An arginine sits on a loop of p-hydroxylaminobenzoate lyase from leotiomyceta, offering a positive charge beside a patch of aromatic rings and prolines. This enzyme is the target, and the binder is a 63-residue minibinder. Every structure here is computed, and every binding outcome is inferred from those structures rather than measured.

Target sequence: MSPSALHPNHQKLIDRAREFIAEIENQTPGDELEARLNSEFGPGTPYYEDFSSLIRQGLANNEGWVSKEAIDGADFRLCDISLPSEDSKFFSILTVYLENNGYEHIAHVHPYGELNCVIPLDPSAEMRSSQGWQGAGWTSPEPGSHHAPSARGGGLIALTFLPAGRLVFKELDA

Starting binder sequence: MKNPKFLTKEEFYQFVAELSEEYDVEDAKLEMKLYRLASKADIKDEEDVEDTVEEIIEILKNQ

Co-folded model of the target and the binder:
Amino acid sequence: MSPSALHPNHQKLIDRAREFIAEIENQTPGDELEARLNSEFGPGTPYYEDFSSLIRQGLANNEGWVSKEAIDGADFRLCDISLPSEDSKFFSILTVYLENNGYEHIAHVHPYGELNCVIPLDPSAEMRSSQGWQGAGWTSPEPGSHHAPSARGGGLIALTFLPAGRLVFKELDA
Amino acid sequence: MKNPKFLTKEEFYQFVAELSEEYDVEDAKLEMKLYRLASKADIKDEEDVEDTVEEIIEILKNQ
């Protein structure tokens, strides 16, 4: 039928993400939003658990829309979940698999900031944040920040939301 | 870019993203406004698309 049909769980993630985005789209990424995300949308809450469940299921079942496979020169993987579209309320949505230090030589600026839902695949995995290291929970780098993604303690998936979704500089093409 | 045509809305949104980068847009609300303008255009109506693109470019030139 449609050549653009997505795996059902991939589509479910986009649909659920759209609902989440409606809750936060008017706040600018940064420490205030990060605190709210961890307070209101942290582990044990419906959005977090649904994101975690869909991503873990996608990996465990090799569903194809999310992967842990490393890219050249880095210990992390990017998978596009959605480009800016009406369905994503014009956010880009992607997964980033990190296992240790990030992709240091592509230090690029995200001019509008980002939100990361941190989903540890190993229980001790943590993602670097402005306030130290974040296990299960959220980080939200502010507009104009340029941090290489970093992890410690094992592998994790960051489900990343980019407001207005401007394209990242092109060193990570698959 | 004289008579842009888009087969899908997603192509139009990608065009907006490329223009936003070309004009060094640094305000997410501005880029969101441009996506919303594109979303309202009828991509099967060439005149509507051309008018919308002209409006978008004018906004970018006057940012």

At the start, the binder's first helix rests Tyr13 on the target's Ser85 and Phe90, and Glu21 on that arginine, Arg166. A loop leads into the second helix, where Ala28, Glu31, Met32, Tyr35 and Ser39 face the target. Each variant is made from the working design, the best so far, and compared with it.

If a variant had aspartate in place of Ser20 and phenylalanine in place of Tyr35, would it outdo the starting binder?

Prediction: Probably not; it would fall far short. Ser20 only grazes the target's Arg166, but Tyr35 lies against Pro84, Phe90 and Ala164 and hydrogen-bonds to the Ala164 backbone. Phenylalanine lacks the hydroxyl for that bond, which may be why no reliable binding arrangement emerges, though the aspartate could contribute.

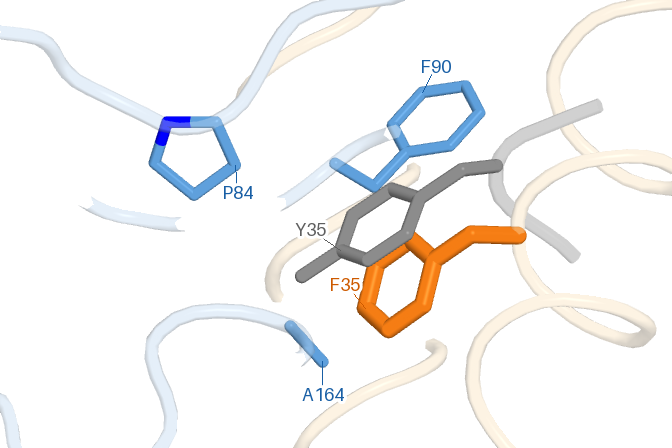
Phenylalanine in place of Tyr35, with the old side chain gray, the new one orange and the target's Pro84, Phe90 and Ala164 blue. Dashes in these pictures mark polar contacts in a single prediction; only those that persist from model to model count as bonds in the text.

With alanine in place of Tyr35 and glutamine in place of Ser39, does the binder hold on more tightly?

Prediction: Seemingly not; its grip loosens greatly, and its position becomes uncertain. Alanine gives up both the ring and the hydroxyl, plausibly leaving a gap beside the target's Pro84 and Phe90. Glutamine also adds length where serine meets the target's Glu86.

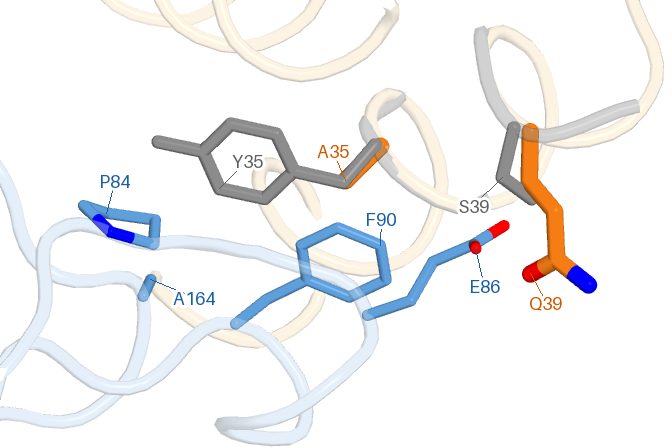
Alanine in place of Tyr35 and glutamine in place of Ser39, overlaid on the earlier pose near target Pro84, Glu86, Phe90 and Ala164.

Do asparagine in place of Glu31 and tyrosine in place of Met32 compromise binding?

Prediction: Yes, they do, and no dependable complex is modelled. Glu31 forms a salt bridge with the target's Arg166 and a hydrogen bond with Tyr112, while Met32 nestles among the target's Phe90, Phe91, Pro163 and Ala164. Neutral asparagine cannot keep the salt bridge, and rigid tyrosine may fit poorly where methionine bends.

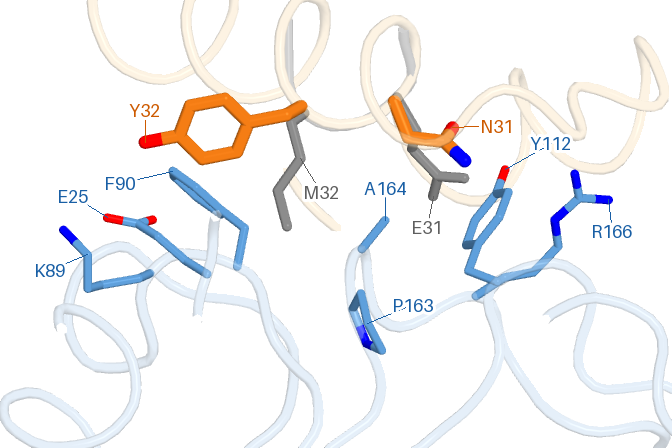
Asparagine in place of Glu31 and tyrosine in place of Met32, overlaid on the earlier pose near target Phe90, Tyr112, Pro163 and Arg166.

True or false: leucine in place of Ala28, with phenylalanine in place of Met32, would favor binding.

Prediction: False; the pair would strongly disfavor it. Ala28 touches the target's Tyr112, one helical turn from where Met32 meets Phe90 and Pro163. Enlarging both binder residues may overcrowd this face, although the variant cannot be placed well enough to tell.

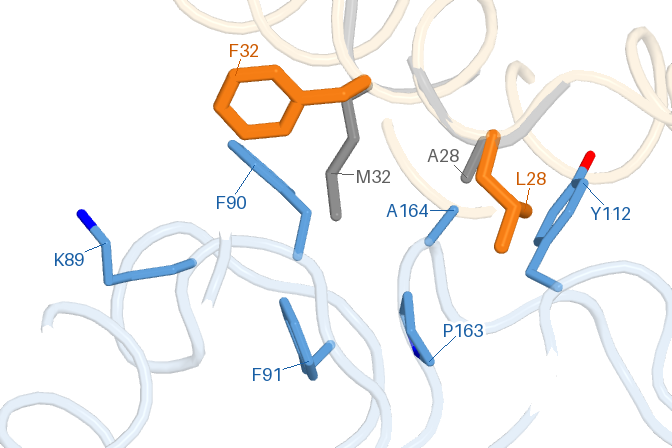
Leucine in place of Ala28 and phenylalanine in place of Met32, overlaid on the earlier pose near target Phe90, Tyr112 and Pro163.

With lysine in place of Gln14 and arginine in place of Val25, does binding go down?

Prediction: Yes, it goes down sharply, leaving no trustworthy pose. Gln14, on the first helix, has no lasting target contact, whereas Val25, in the loop, makes backbone hydrogen bonds to the target's Tyr112 and Arg166. A new positive charge so close to Arg166 might be repelled and unsettle the loop.

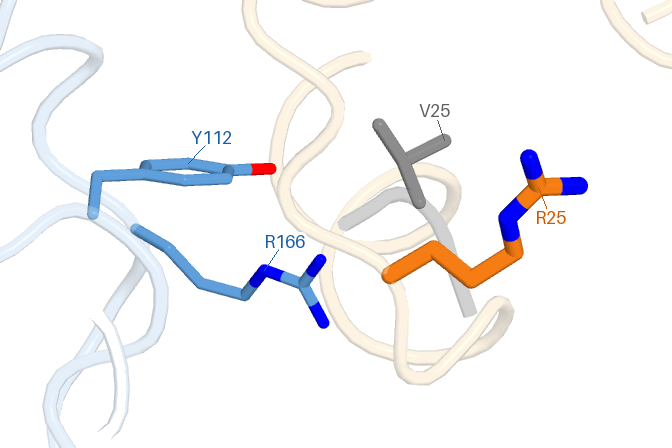
Arginine in place of Val25, overlaid on the earlier pose near target Tyr112 and Arg166.

If a variant had isoleucine in place of Val25 and glutamine in place of Glu26, would it beat the working design?

Prediction: Probably not; they would be about even, so the starting binder stays. Isoleucine, branched like valine, preserves the backbone bonds to the target's Tyr112 and Arg166. Binder position 26 remains peripheral, brushing Pro111 and Tyr112 instead of Tyr112 and Arg166, so its charge seems dispensable.

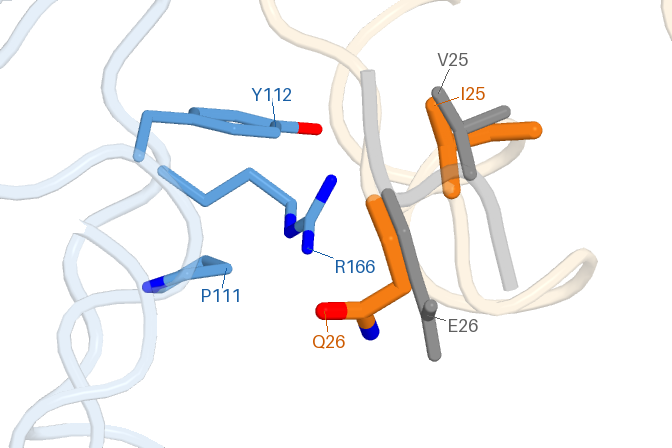
Isoleucine in place of Val25 and glutamine in place of Glu26, beside target Pro111, Tyr112 and Arg166.

Does the variant with glutamate in place of Asp27 and tyrosine in place of Ala28 grip more tightly?

Prediction: Seemingly not; its hold is much weaker, with no clear placement. Asp27, in the loop, skims the target's Tyr112, and Ala28 sits against the same residue. Tyrosine may be too bulky for that space, or the longer glutamate may disturb the turn into the helix.

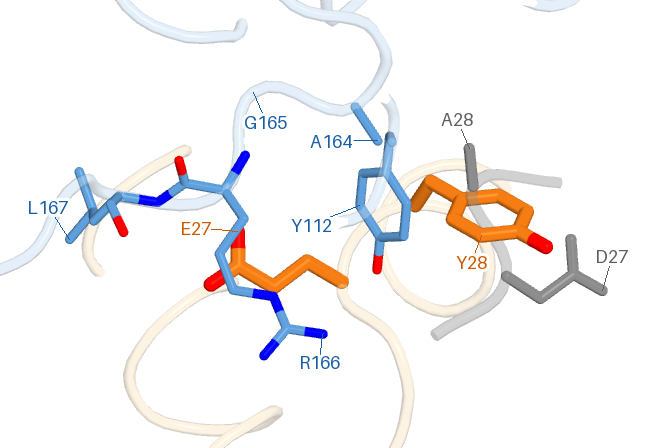
Glutamate in place of Asp27 and tyrosine in place of Ala28, overlaid on the earlier pose near target Tyr112, Ala164 and Arg166.

Is binding compromised by arginine in place of Gln14 and leucine in place of Glu26?

Prediction: Yes, it is, and the modelled complex becomes doubtful. Gln14 has no steady partner, and Glu26 scarcely reaches the target's Tyr112 and Arg166, so the contacts do not explain the loss.

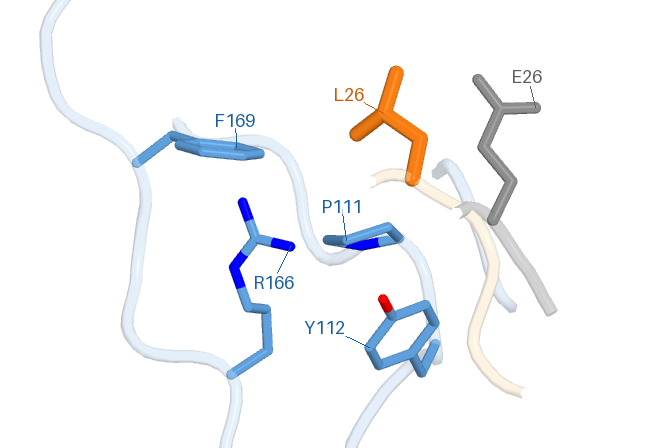
Leucine in place of Glu26, beside target Pro111, Tyr112, Arg166 and Phe169.

True or false: aspartate in place of Glu10, with glutamate in place of Ser39, would favor binding.

Prediction: False; the pair would disfavor it, and the binder finds no convincing position. Glu10, on the first helix, only brushes the target's Ser85. Ser39 rests on the target's Glu86, so a glutamate there could bring two negative charges together.

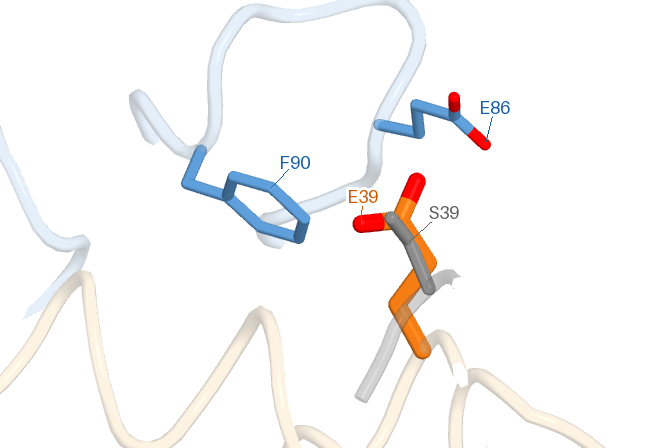
Glutamate in place of Ser39, beside target Glu86 and Phe90.

With leucine in place of both Ala28 and Met32, does binding go down?

Prediction: No, it goes up, and this becomes the working design. Leu28 keeps the contact with the target's Tyr112 and also reaches Pro163, while Leu32 retains only Phe90 from methionine's partners. The earlier variant with Leu28 and Phe32 differs only at position 32, so leucine is preferred there, perhaps because an aromatic ring crowds the site.

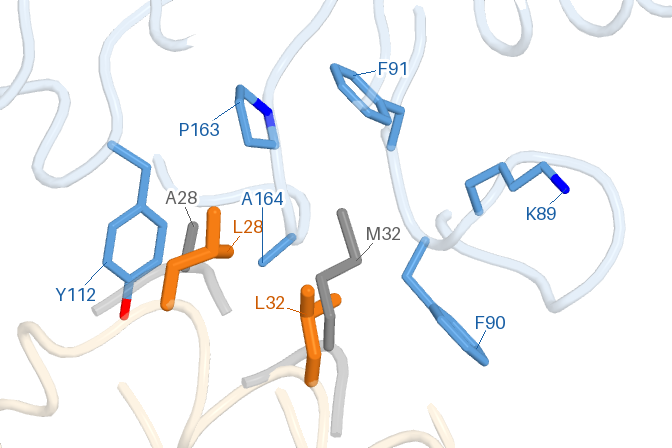
Leucine in place of Ala28 and Met32, beside target Phe90, Phe91, Tyr112, Pro163 and Ala164.

If a variant had alanine in place of Ser20 and glutamine in place of Tyr35, would it beat the working design?

Prediction: Probably not; it would fall short. Ala20 grazes the target's Arg166 just as serine does. Gln35 still meets the target's Phe90 but loses Pro84 and Ala164, including the backbone hydrogen bond. New contacts from binder Glu10 to target Leu83, and from Glu21 to Val168, apparently do not compensate.

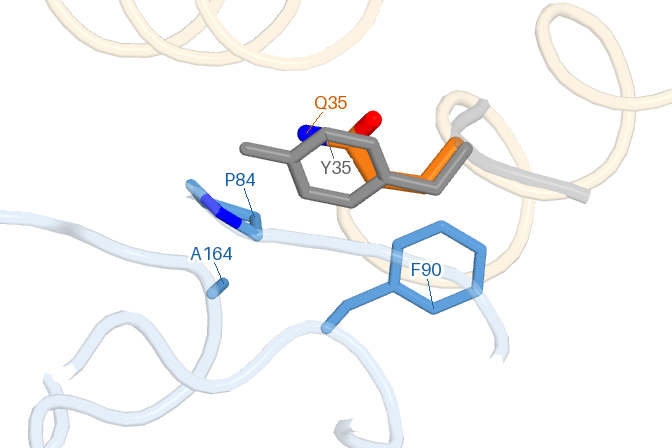
Glutamine in place of Tyr35, beside target Pro84, Phe90 and Ala164.

Does the variant with methionine in place of Val25 and tyrosine in place of Glu31 hold on more tightly?

Prediction: Seemingly not; its grip loosens drastically, and its pose is unresolved. Both original residues engage the target's Arg166, Val25 through a backbone hydrogen bond and Glu31 through the salt bridge. Tyrosine removes the complementary charge and adds bulk, a likely cost, though methionine may also alter the loop.

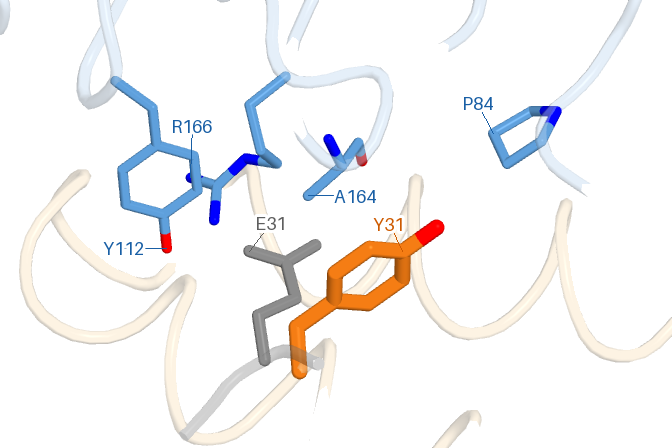
Tyrosine in place of Glu31, overlaid on the earlier pose near target Pro84, Tyr112, Ala164 and Arg166.

Do valine in place of Glu21 and alanine in place of Ser39 compromise binding?

Prediction: No, they improve it, and both are carried forward. Glu21 lightly touches the target's Arg166 and Val168, and valine just brushes Arg166. Ala39 trades serine's packing against the target's Glu86 for glancing contact with Glu86 and Phe90. These contacts do not account for the gain, although alanine's preference for helices might help.

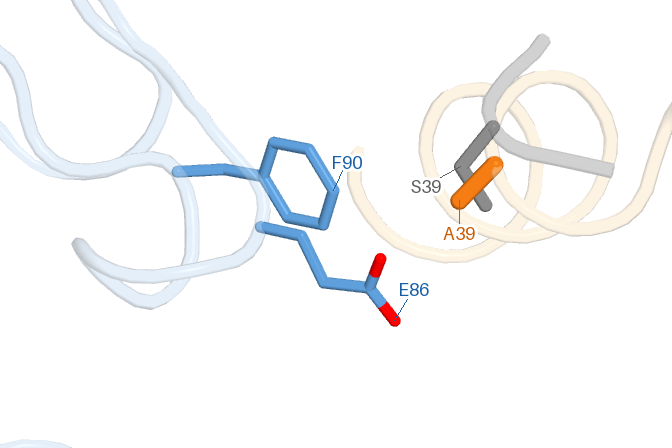
Alanine in place of Ser39, beside target Glu86 and Phe90.

True or false: alanine in place of Leu28, with methionine in place of Leu32, would favor binding.

Prediction: False; restoring these starting residues would disfavor it. Met32 regains the target's Phe91, Pro163 and Ala164, and Ala39 settles against Glu86. However, binder position 28 loses Pro163, and Asp27 loses a backbone hydrogen bond to the target's Tyr112. The leucine pair may seat the loop better, outweighing methionine's wider reach.

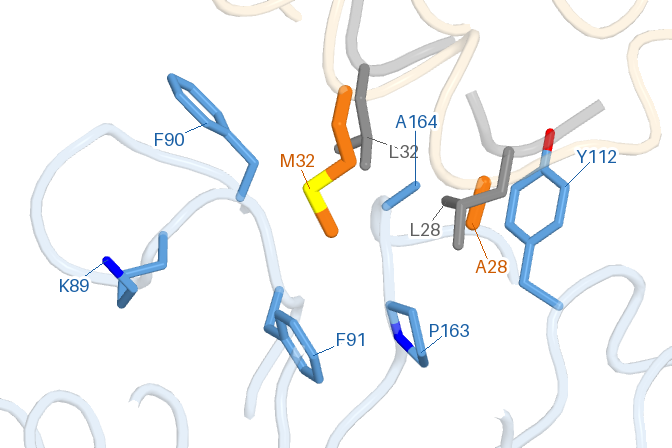
Alanine in place of Leu28 and methionine in place of Leu32, beside target Phe90, Phe91, Tyr112, Pro163 and Ala164.

With phenylalanine in place of Ala17 and tyrosine in place of Glu18, does binding go down?

Prediction: No, it rises, and both mutations join the working design. Neither original residue, on the first helix, contacts the target steadily. Phe17 now covers the target's Gly165 and Arg166, and binder Gln14 gains contact with Leu83. Glycine leaves the backbone exposed for a ring to lie against, so Phe17 seems the likelier contributor. Tyr18 finds no steady partner, but its effect is not isolated.

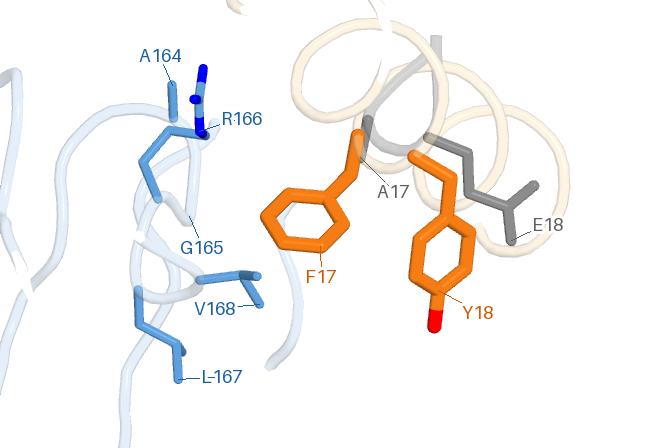
Phenylalanine in place of Ala17 and tyrosine in place of Glu18, beside the target stretch from Ala164 to Val168.

If a variant had valine in place of Glu31 and lysine in place of Arg36, would it bind better than the working design?

Prediction: Probably not; it would fall far behind. Val31 still touches the target's Tyr112 and Ala164 but forms neither the hydrogen bond nor the salt bridge. Lys36, like arginine, merely skims the target's Phe90. The binder shifts: Val21 and Val25 let go of Arg166, Gln14 leaves Leu83 to bond with the Val168 backbone, and Phe17 picks up Tyr112 and Ala164. This suggests that Glu31 keeps the interface aligned.

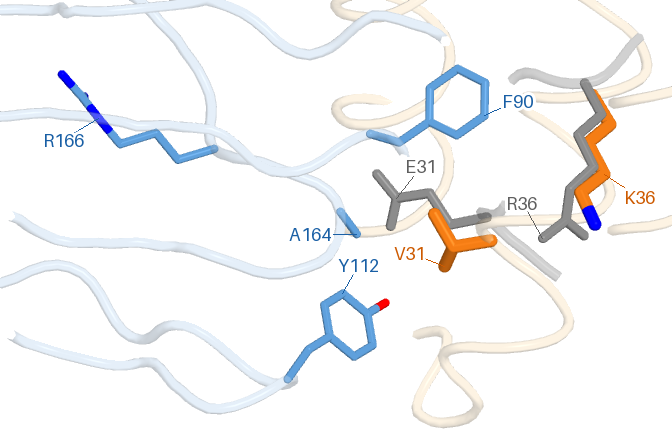
Valine in place of Glu31 and lysine in place of Arg36, beside target Phe90, Tyr112, Ala164 and Arg166.

Does the binder hold on more tightly with aspartate in place of Ser20 and valine in place of Tyr35?

Prediction: Seemingly not; its grip is far looser, and no credible arrangement appears. Valine is probably too short to span the target's Pro84, Phe90 and Ala164, and its side chain cannot hydrogen-bond. Aspartate, replacing a serine at the fringe of Arg166, may also weaken the first helix.

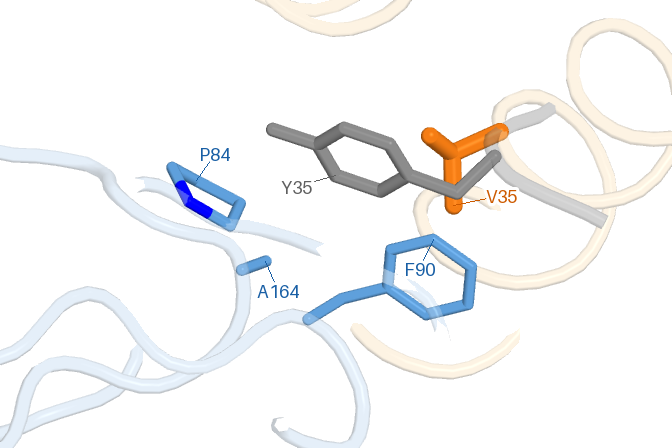
Valine in place of Tyr35, beside target Pro84, Phe90 and Ala164.

In the current working design, do alanine in place of Ser20 and glutamine in place of Tyr35 compromise binding?

Prediction: Yes, severely, and this time the pair leaves no reliable pose. Since Ser20 hardly meets the target's Arg166, losing tyrosine's packing and its bond to the target's Ala164 is the likelier cause. The intervening gains apparently cannot make up for it.

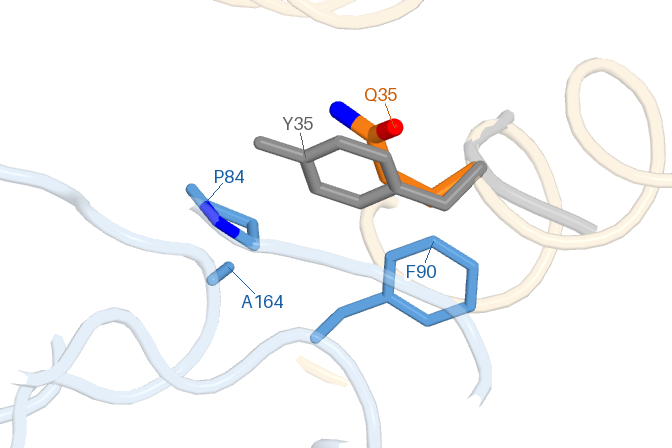
Glutamine in place of Tyr35, beside target Pro84, Phe90 and Ala164.

The best design overall carries Phe17, Tyr18, Val21, Leu28, Leu32 and Ala39. It is predicted to bind far better than the start, and its interface is modelled with confidence.

Final binder sequence: MKNPKFLTKEEFYQFVFYLSVEYDVEDLKLELKLYRLAAKADIKDEEDVEDTVEEIIEILKNQ

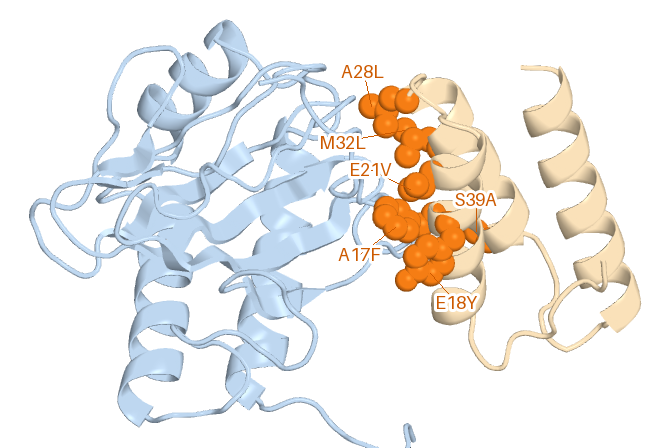
The whole final complex, with the target pale blue, the binder pale orange and the side chains that differ from the start as orange spheres.

Against this target, the predictions favor two polar anchors amid nonpolar packing. Glutamate at binder position 31 pairs with the target's Arg166 and Tyr112, and tyrosine at 35 covers Pro84 and Phe90 while bonding to the Ala164 backbone. Every variant replacing either anchor fares worse, though each also carries a second mutation.

Around them, the predictions favor paired leucines at 28 and 32 against the target's Tyr112, Pro163 and Phe90, and a loop that offers backbone hydrogen bonds to Tyr112 and Arg166, with valine or isoleucine at 25. Phenylalanine at 17, over the target's Gly165 and Arg166, is favored together with Tyr18, as is valine at 21 together with alanine at 39. Binder Tyr13 and Gln14 complete the surface against Ser85, Phe90 and Leu83, though Tyr13 is never varied. As far as paired mutations can show, the predictions argue against aromatic rings at 28 or 32, arginine at 25 near the target's Arg166, and glutamate at 39 beside its Glu86.